# Shaping a minibinder to an Arm DNA-binding domain

A histidine sits on a strand of this target, with a proline and a tyrosine nearby and charged side chains farther out. The target is an Arm DNA-binding domain-containing protein from Pseudomonadota, possibly just one domain of it, and the binder is a largely helical, 92-residue miniprotein. All structures and binding outcomes here are computational predictions, not experimental measurements.

Target sequence: MRLTDIAVKNAKPSEKPTKISDGKGLYLLVHPNGSKYWQAAYRFDGKQKVYSIGTYPAVSLAEARTSLLEMKSLLASGIDPLQQKRL

Starting binder: SKEREEIERMINEYLKLMAGYVPGLEYDEEKNSIVPKNKFAREFKNRFRRRVLKRLKGIKSTRKKYIIIFDIFNETFKEVEKMIEEDRRRRQ

Mutations are always in the binder. Each design is compared with its parent, the best sequence up to that point.

## 1. Positions 14, 62 and 77

Y14->H, T62->A and F77->V together rank far lower, so the starting binder remains the parent. On helix 1, Y14 packs against target P17 and H31 and hydrogen-bonds to H31, which histidine only grazes. On helix 3, A62 keeps target E15 but loses K16, and V77 falls short of target L87. All three side chains shrink, and any could contribute.

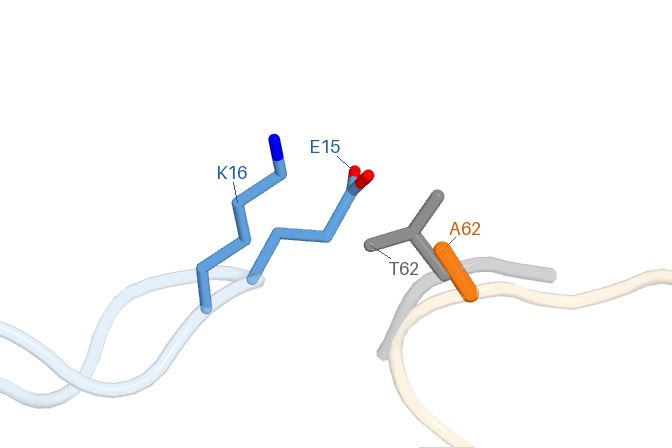
T62->A beside target E15 and K16, with the old side chain gray, the new one orange and the target blue. Throughout, dashed lines are the polar contacts of just the one model drawn; the description keeps to bonds found in a majority of the models.

## 2. Positions 20 and 84

The calculation disfavors G20->F with I84->A, and both are dropped. F20 adds packing on target V50, but A84 gives up target L87 and binder F70 slips off target S35. The ring may fit poorly where glycine lay close to the target.

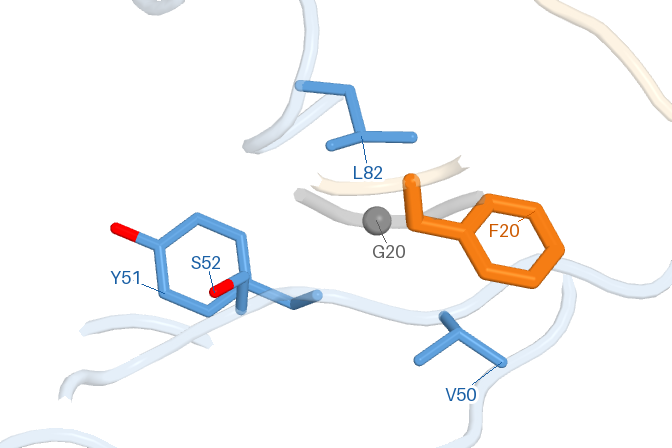
G20->F with target V50, Y51, S52 and L82.

## 3. Positions 66 and 84

Y66->E with I84->V is computed to be strongly unfavorable, and the parent stays. No reliable bound arrangement emerges, so the new contacts are unknown. Y66 lies against target K16, P17 and P32, and a carboxylate is plausibly a poor cover for prolines, though shortening I84 beside target L87 may also matter.

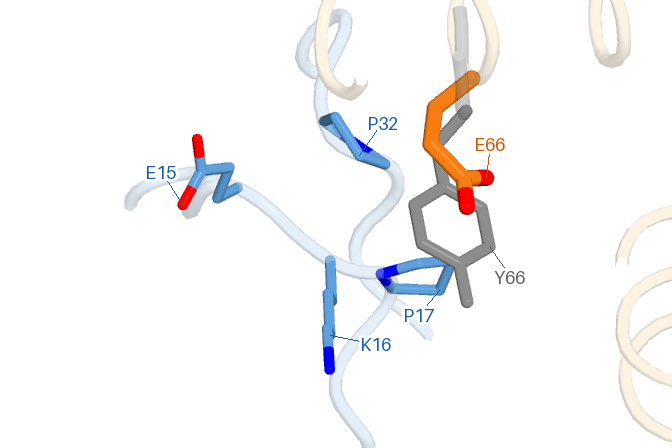
Y66->E near target K16, P17 and P32.

## 4. Positions 12, 19 and 66

N12->L, A19->R and Y66->W rank far higher and become the new parent. Where alanine made no lasting contact, R19 hydrogen-bonds to the backbone of target Q48 and packs on K49 and V50. W66 covers target K16, P17 and P32 as tyrosine did, with a broader ring. Position 12 stays off the interface, while binder E26 gains a salt bridge to target K47. The credit cannot be divided.

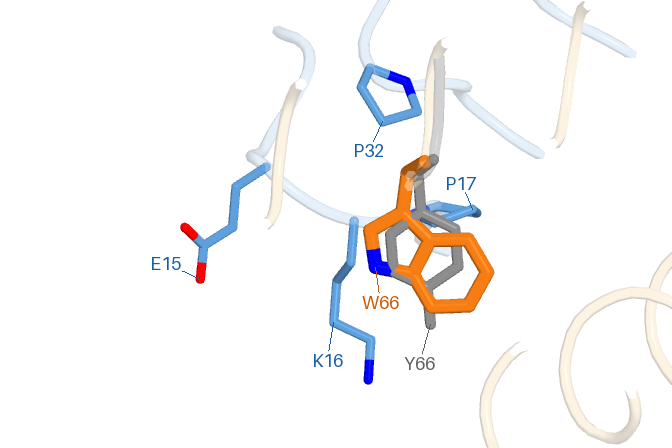
Y66->W against target K16, P17 and P32.

## 5. Positions 21 and 22

Y21->N with V22->F is favored by the calculation and carried forward. N21 trades tyrosine's packing on target Y37 and S52 for a hydrogen bond to S52. In the following loop, F22 reaches target L87, which valine does not. Either a compact polar partner for the serine or the added nonpolar contact could help.

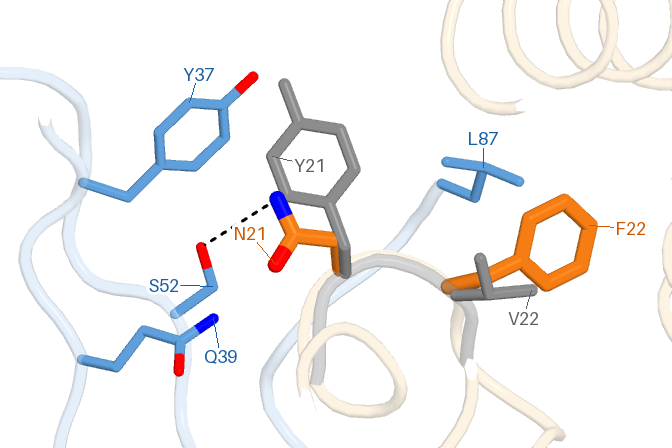
Y21->N and V22->F with target Y37, Q39, S52 and L87.

## 6. Positions 19 and 21

R19->S with N21->E ranks about level with the parent, which is retained. S19 loses arginine's hold on target Q48 and K49 and only brushes V50. E21, however, hydrogen-bonds to target Q39 and S52 and packs on Y37. Loss and gain may cancel.

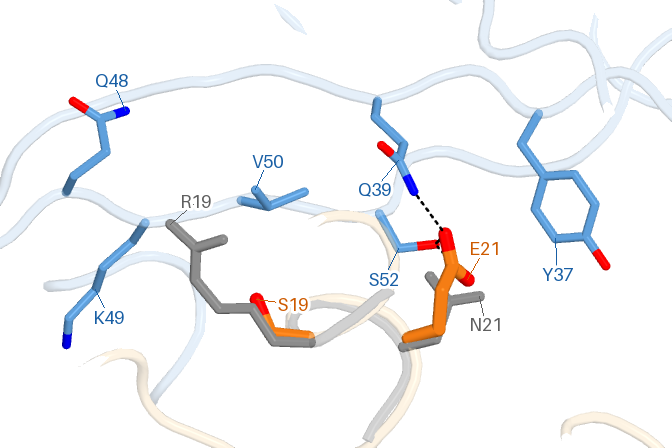
R19->S and N21->E near target Y37, Q39, Q48, V50 and S52.

## 7. Positions 14, 22 and 67

The calculation strongly disfavors Y14->L, F22->E and I67->L, so none is kept. L14 loses target P17 and H31, E22 loses target L87, and binder N21 lets go of target S52. L67 packs on target P32 and N33 just as isoleucine does, making the two lost aromatic rings the likelier causes.

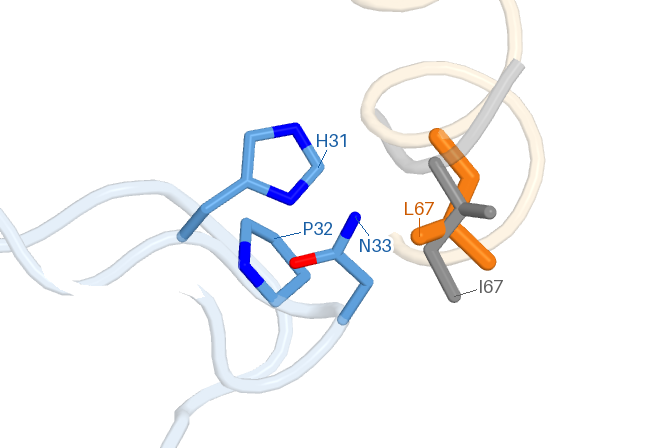
I67->L beside target H31, P32 and N33.

## 8. Positions 18 and 74

M18->Q with N74->Y ranks far below the parent and is discarded. Q18 keeps methionine's packing on target Y37 and adds a hydrogen bond, while Y74 loses asparagine's faint touch on that ring. Binder Y14 no longer hydrogen-bonds to target H31, and binder F70 leaves target N33. The new bond may come at the cost of its neighbors' fit.

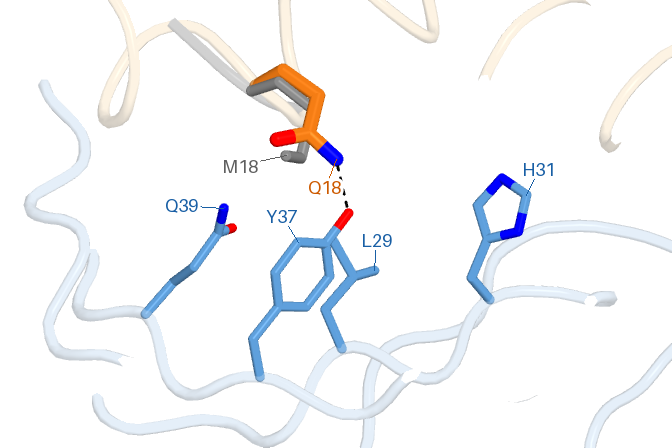
M18->Q among target L29, H31, Y37 and Q39.

## 9. Positions 19, 21 and 70

R19->Q, N21->E and F70->T are computed to be highly unfavorable, leaving the parent in place. Q19 holds only target V50, and E21 repeats its contacts from design 6. F70 spans target H31, N33, S35 and Y37, whereas threonine reaches only H31. Since design 6 tolerates E21 and the loss of R19, suspicion falls mainly on position 70.

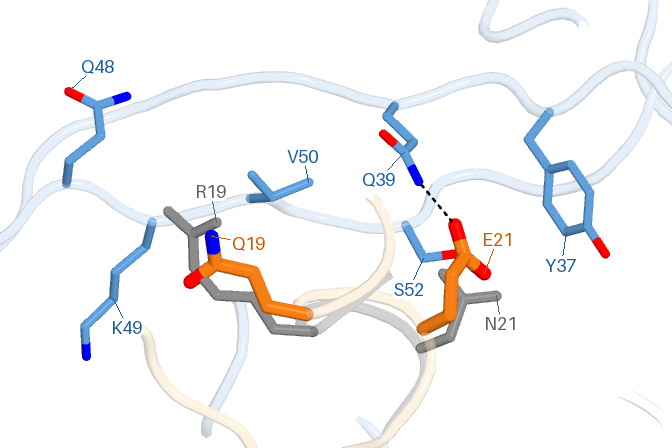
R19->Q and N21->E near target Y37, Q39, Q48, V50 and S52.

## 10. Positions 14 and 29

Y14->N with E29->Q ranks lower and is set aside. N14 reaches neither target P17 nor H31. Neutral Q29 rests on target Q48 but forfeits glutamate's hydrogen bond to that backbone and its salt bridge to target R43. Either loss could explain the result.

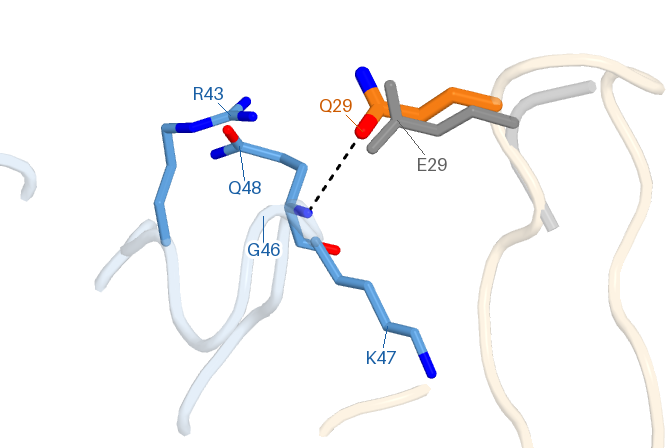
E29->Q near target R43, K47 and Q48.

## 11. Positions 20, 23 and 63

G20->Y, P23->E and R63->Y are heavily disfavored and go no further. The model cannot place this binder with confidence, so its contacts explain nothing. In the parent, P23 packs on target L87, while R63 packs on target E15 and hydrogen-bonds to the backbone of P32. As in design 2, a ring replaces G20, perhaps crowding the interface.

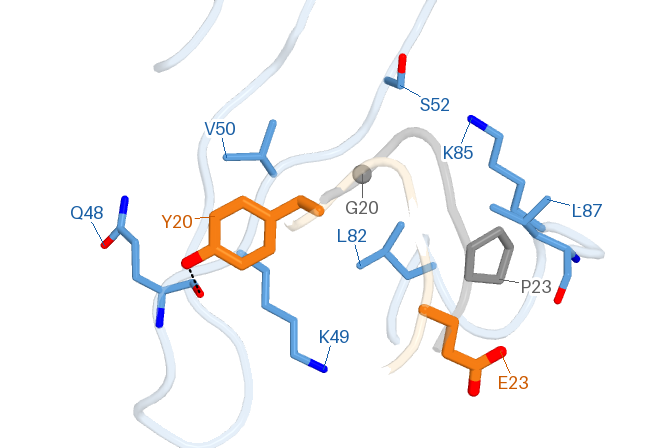
G20->Y and P23->E with target V50, S52, L82, K85 and L87.

## 12. Positions 73 and 74

F73->W with N74->H is computed to be favorable and becomes the parent. H74 hydrogen-bonds to target Y37, which asparagine hardly reaches and the bulkier tyrosine of design 8 misses. Binder M18 regains target H31, and binder N21 adds a hydrogen bond to target Q39. Neither residue at 73 contacts the target steadily, though tryptophan could help indirectly.

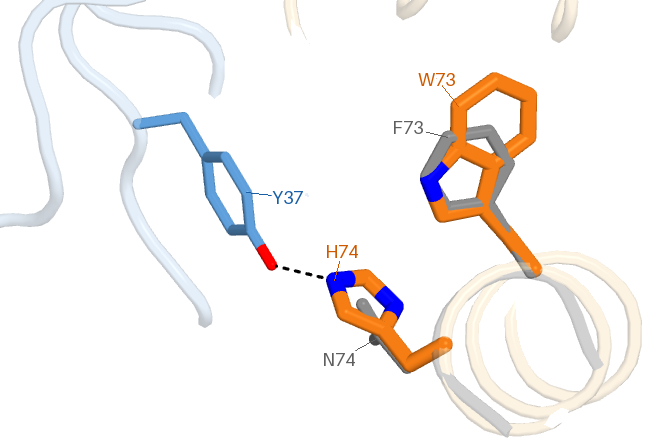
F73->W and N74->H with target Y37.

## 13. Positions 14 and 17

Y14->R with L17->Y ranks much lower, and the parent stands. Y17 preserves leucine's packing on target P17 and L29 and its backbone hydrogen bond to target Q39. R14 merely skims target H31, and binder M18 loses that residue too. Losing tyrosine's combination of flat ring and hydroxyl at 14 is the more likely cause.

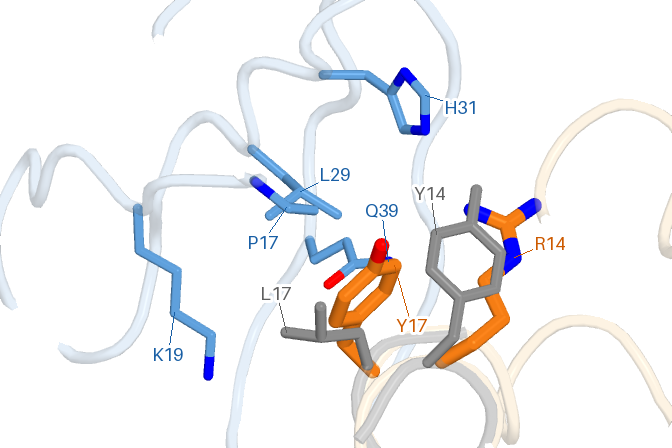
Y14->R and L17->Y among target P17, L29, H31 and Q39.

## 14. Positions 62, 70 and 88

The calculation disfavors T62->Y, F70->M and R88->Q, and they are dropped. Y62 adds target K16 to its contact with E15, and Q88 loses only a glancing touch on target L87. M70 keeps target H31 and N33 but misses S35 and Y37, while binder I67 leaves target P32 and N33. A flexible chain seems to cover this patch less well than a ring.

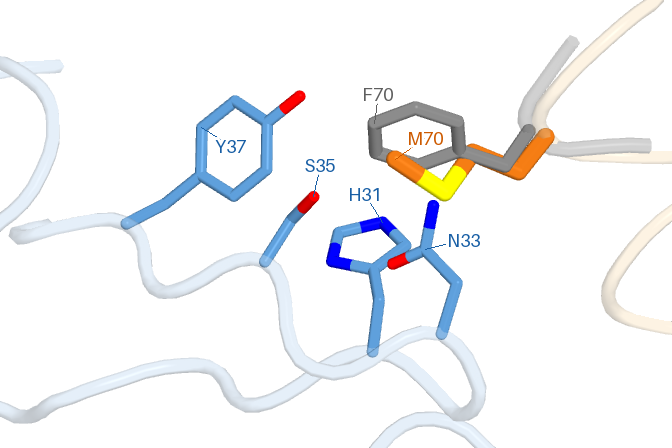
F70->M over target H31, N33, S35 and Y37.

## 15. Positions 66 and 70

W66->Y with F70->H ranks below the parent and is not adopted. Y66 keeps target K16, P17 and P32. H70 still packs on target H31 but replaces the rest of phenylalanine's packing with hydrogen bonds to N33 and Y37, and binder M18 loses target H31 and Y37. Polar bonds apparently do not repay the reduced ring surface.

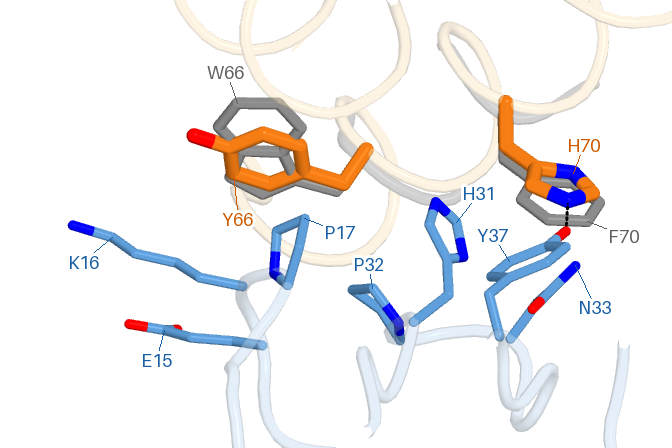
W66->Y and F70->H near target P17, H31, P32, N33 and Y37.

## 16. Positions 22 and 26

F22->V with E26->D makes essentially no difference to the ranking, so the parent is kept. F22 by now only brushes target L87, as does valine. The shorter D26 loses the salt bridge to target K47, while binder P23 gains packing on target K85 and R86. That bridge appears dispensable, or else compensated.

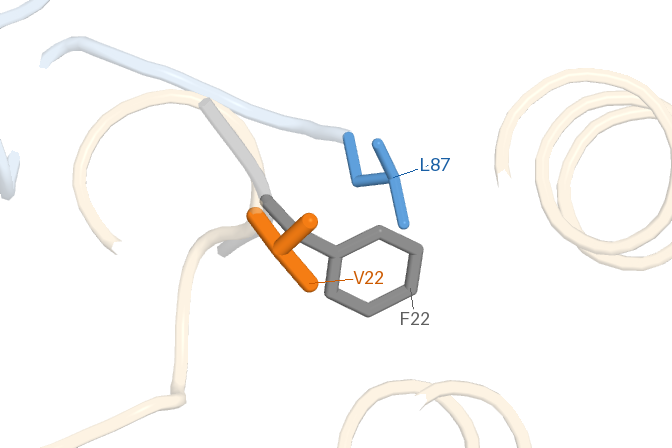
F22->V beside target L87.

## 17. Positions 27 and 84

Y27->A with I84->S is neither favored nor disfavored to any clear degree, and the parent stays. A27 gives up only a marginal contact with target Q48, and S84 still packs on target L87. This tolerance suggests that position 84 is the lesser problem in designs 2 and 3.

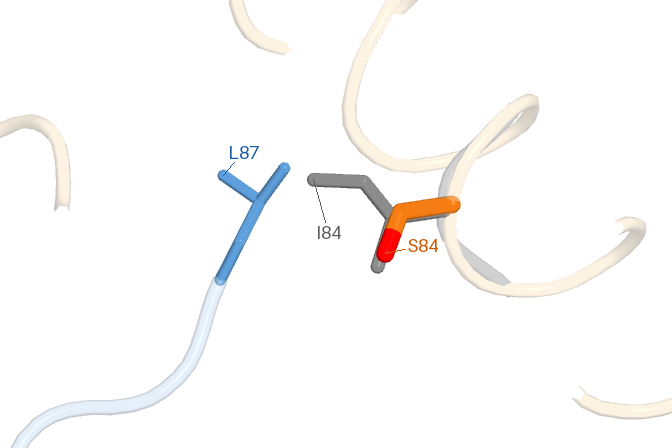
I84->S beside target L87.

## What the target wants

The best binder is design 12, carrying N12->L, A19->R, Y21->N, V22->F, Y66->W, F73->W and N74->H. It ranks far above the start, with a confidently predicted interface.

Final binder: SKEREEIERMILEYLKLMRGNFPGLEYDEEKNSIVPKNKFAREFKNRFRRRVLKRLKGIKSTRKKWIIIFDIWHETFKEVEKMIEEDRRRRQ

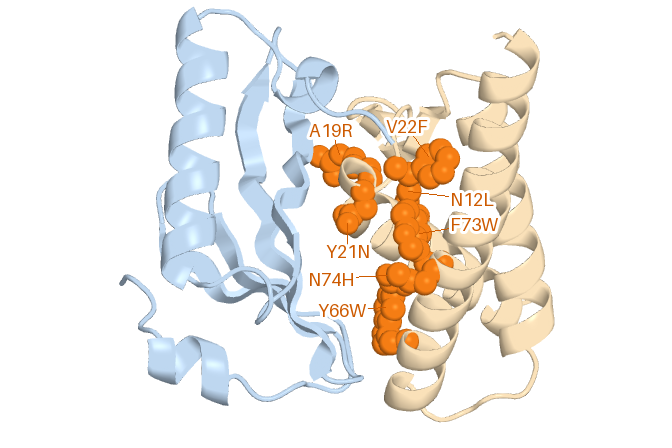
The final complex, with the target pale blue, the binder pale orange and side chains that differ from the start as orange spheres.

The predictions favor an aromatic core around target H31: binder Y14 against P17 and H31, a large ring such as W66 over the prolines, and F70 across the stretch from H31 to Y37. Binder L17, M18 and I67 supply nonpolar packing alongside. Every design that replaces Y14 or F70 ranks lower, although each carries other mutations too.

Around this core, the favored designs offer hydrogen bonds: binder H74 to target Y37, N21 to target Q39 and S52 (glutamate makes the same bonds), and R19 and R63 to the target backbone. Binder E29 supplies an acid for target R43. Positions 26, 27 and 84 look permissive, as does 22 among nonpolar residues.

The calculations argue against a bulky ring at binder position 20, an acid at 66, glutamine at 18 paired with tyrosine at 74, and above all trading the core's aromatic packing for smaller or more polar side chains.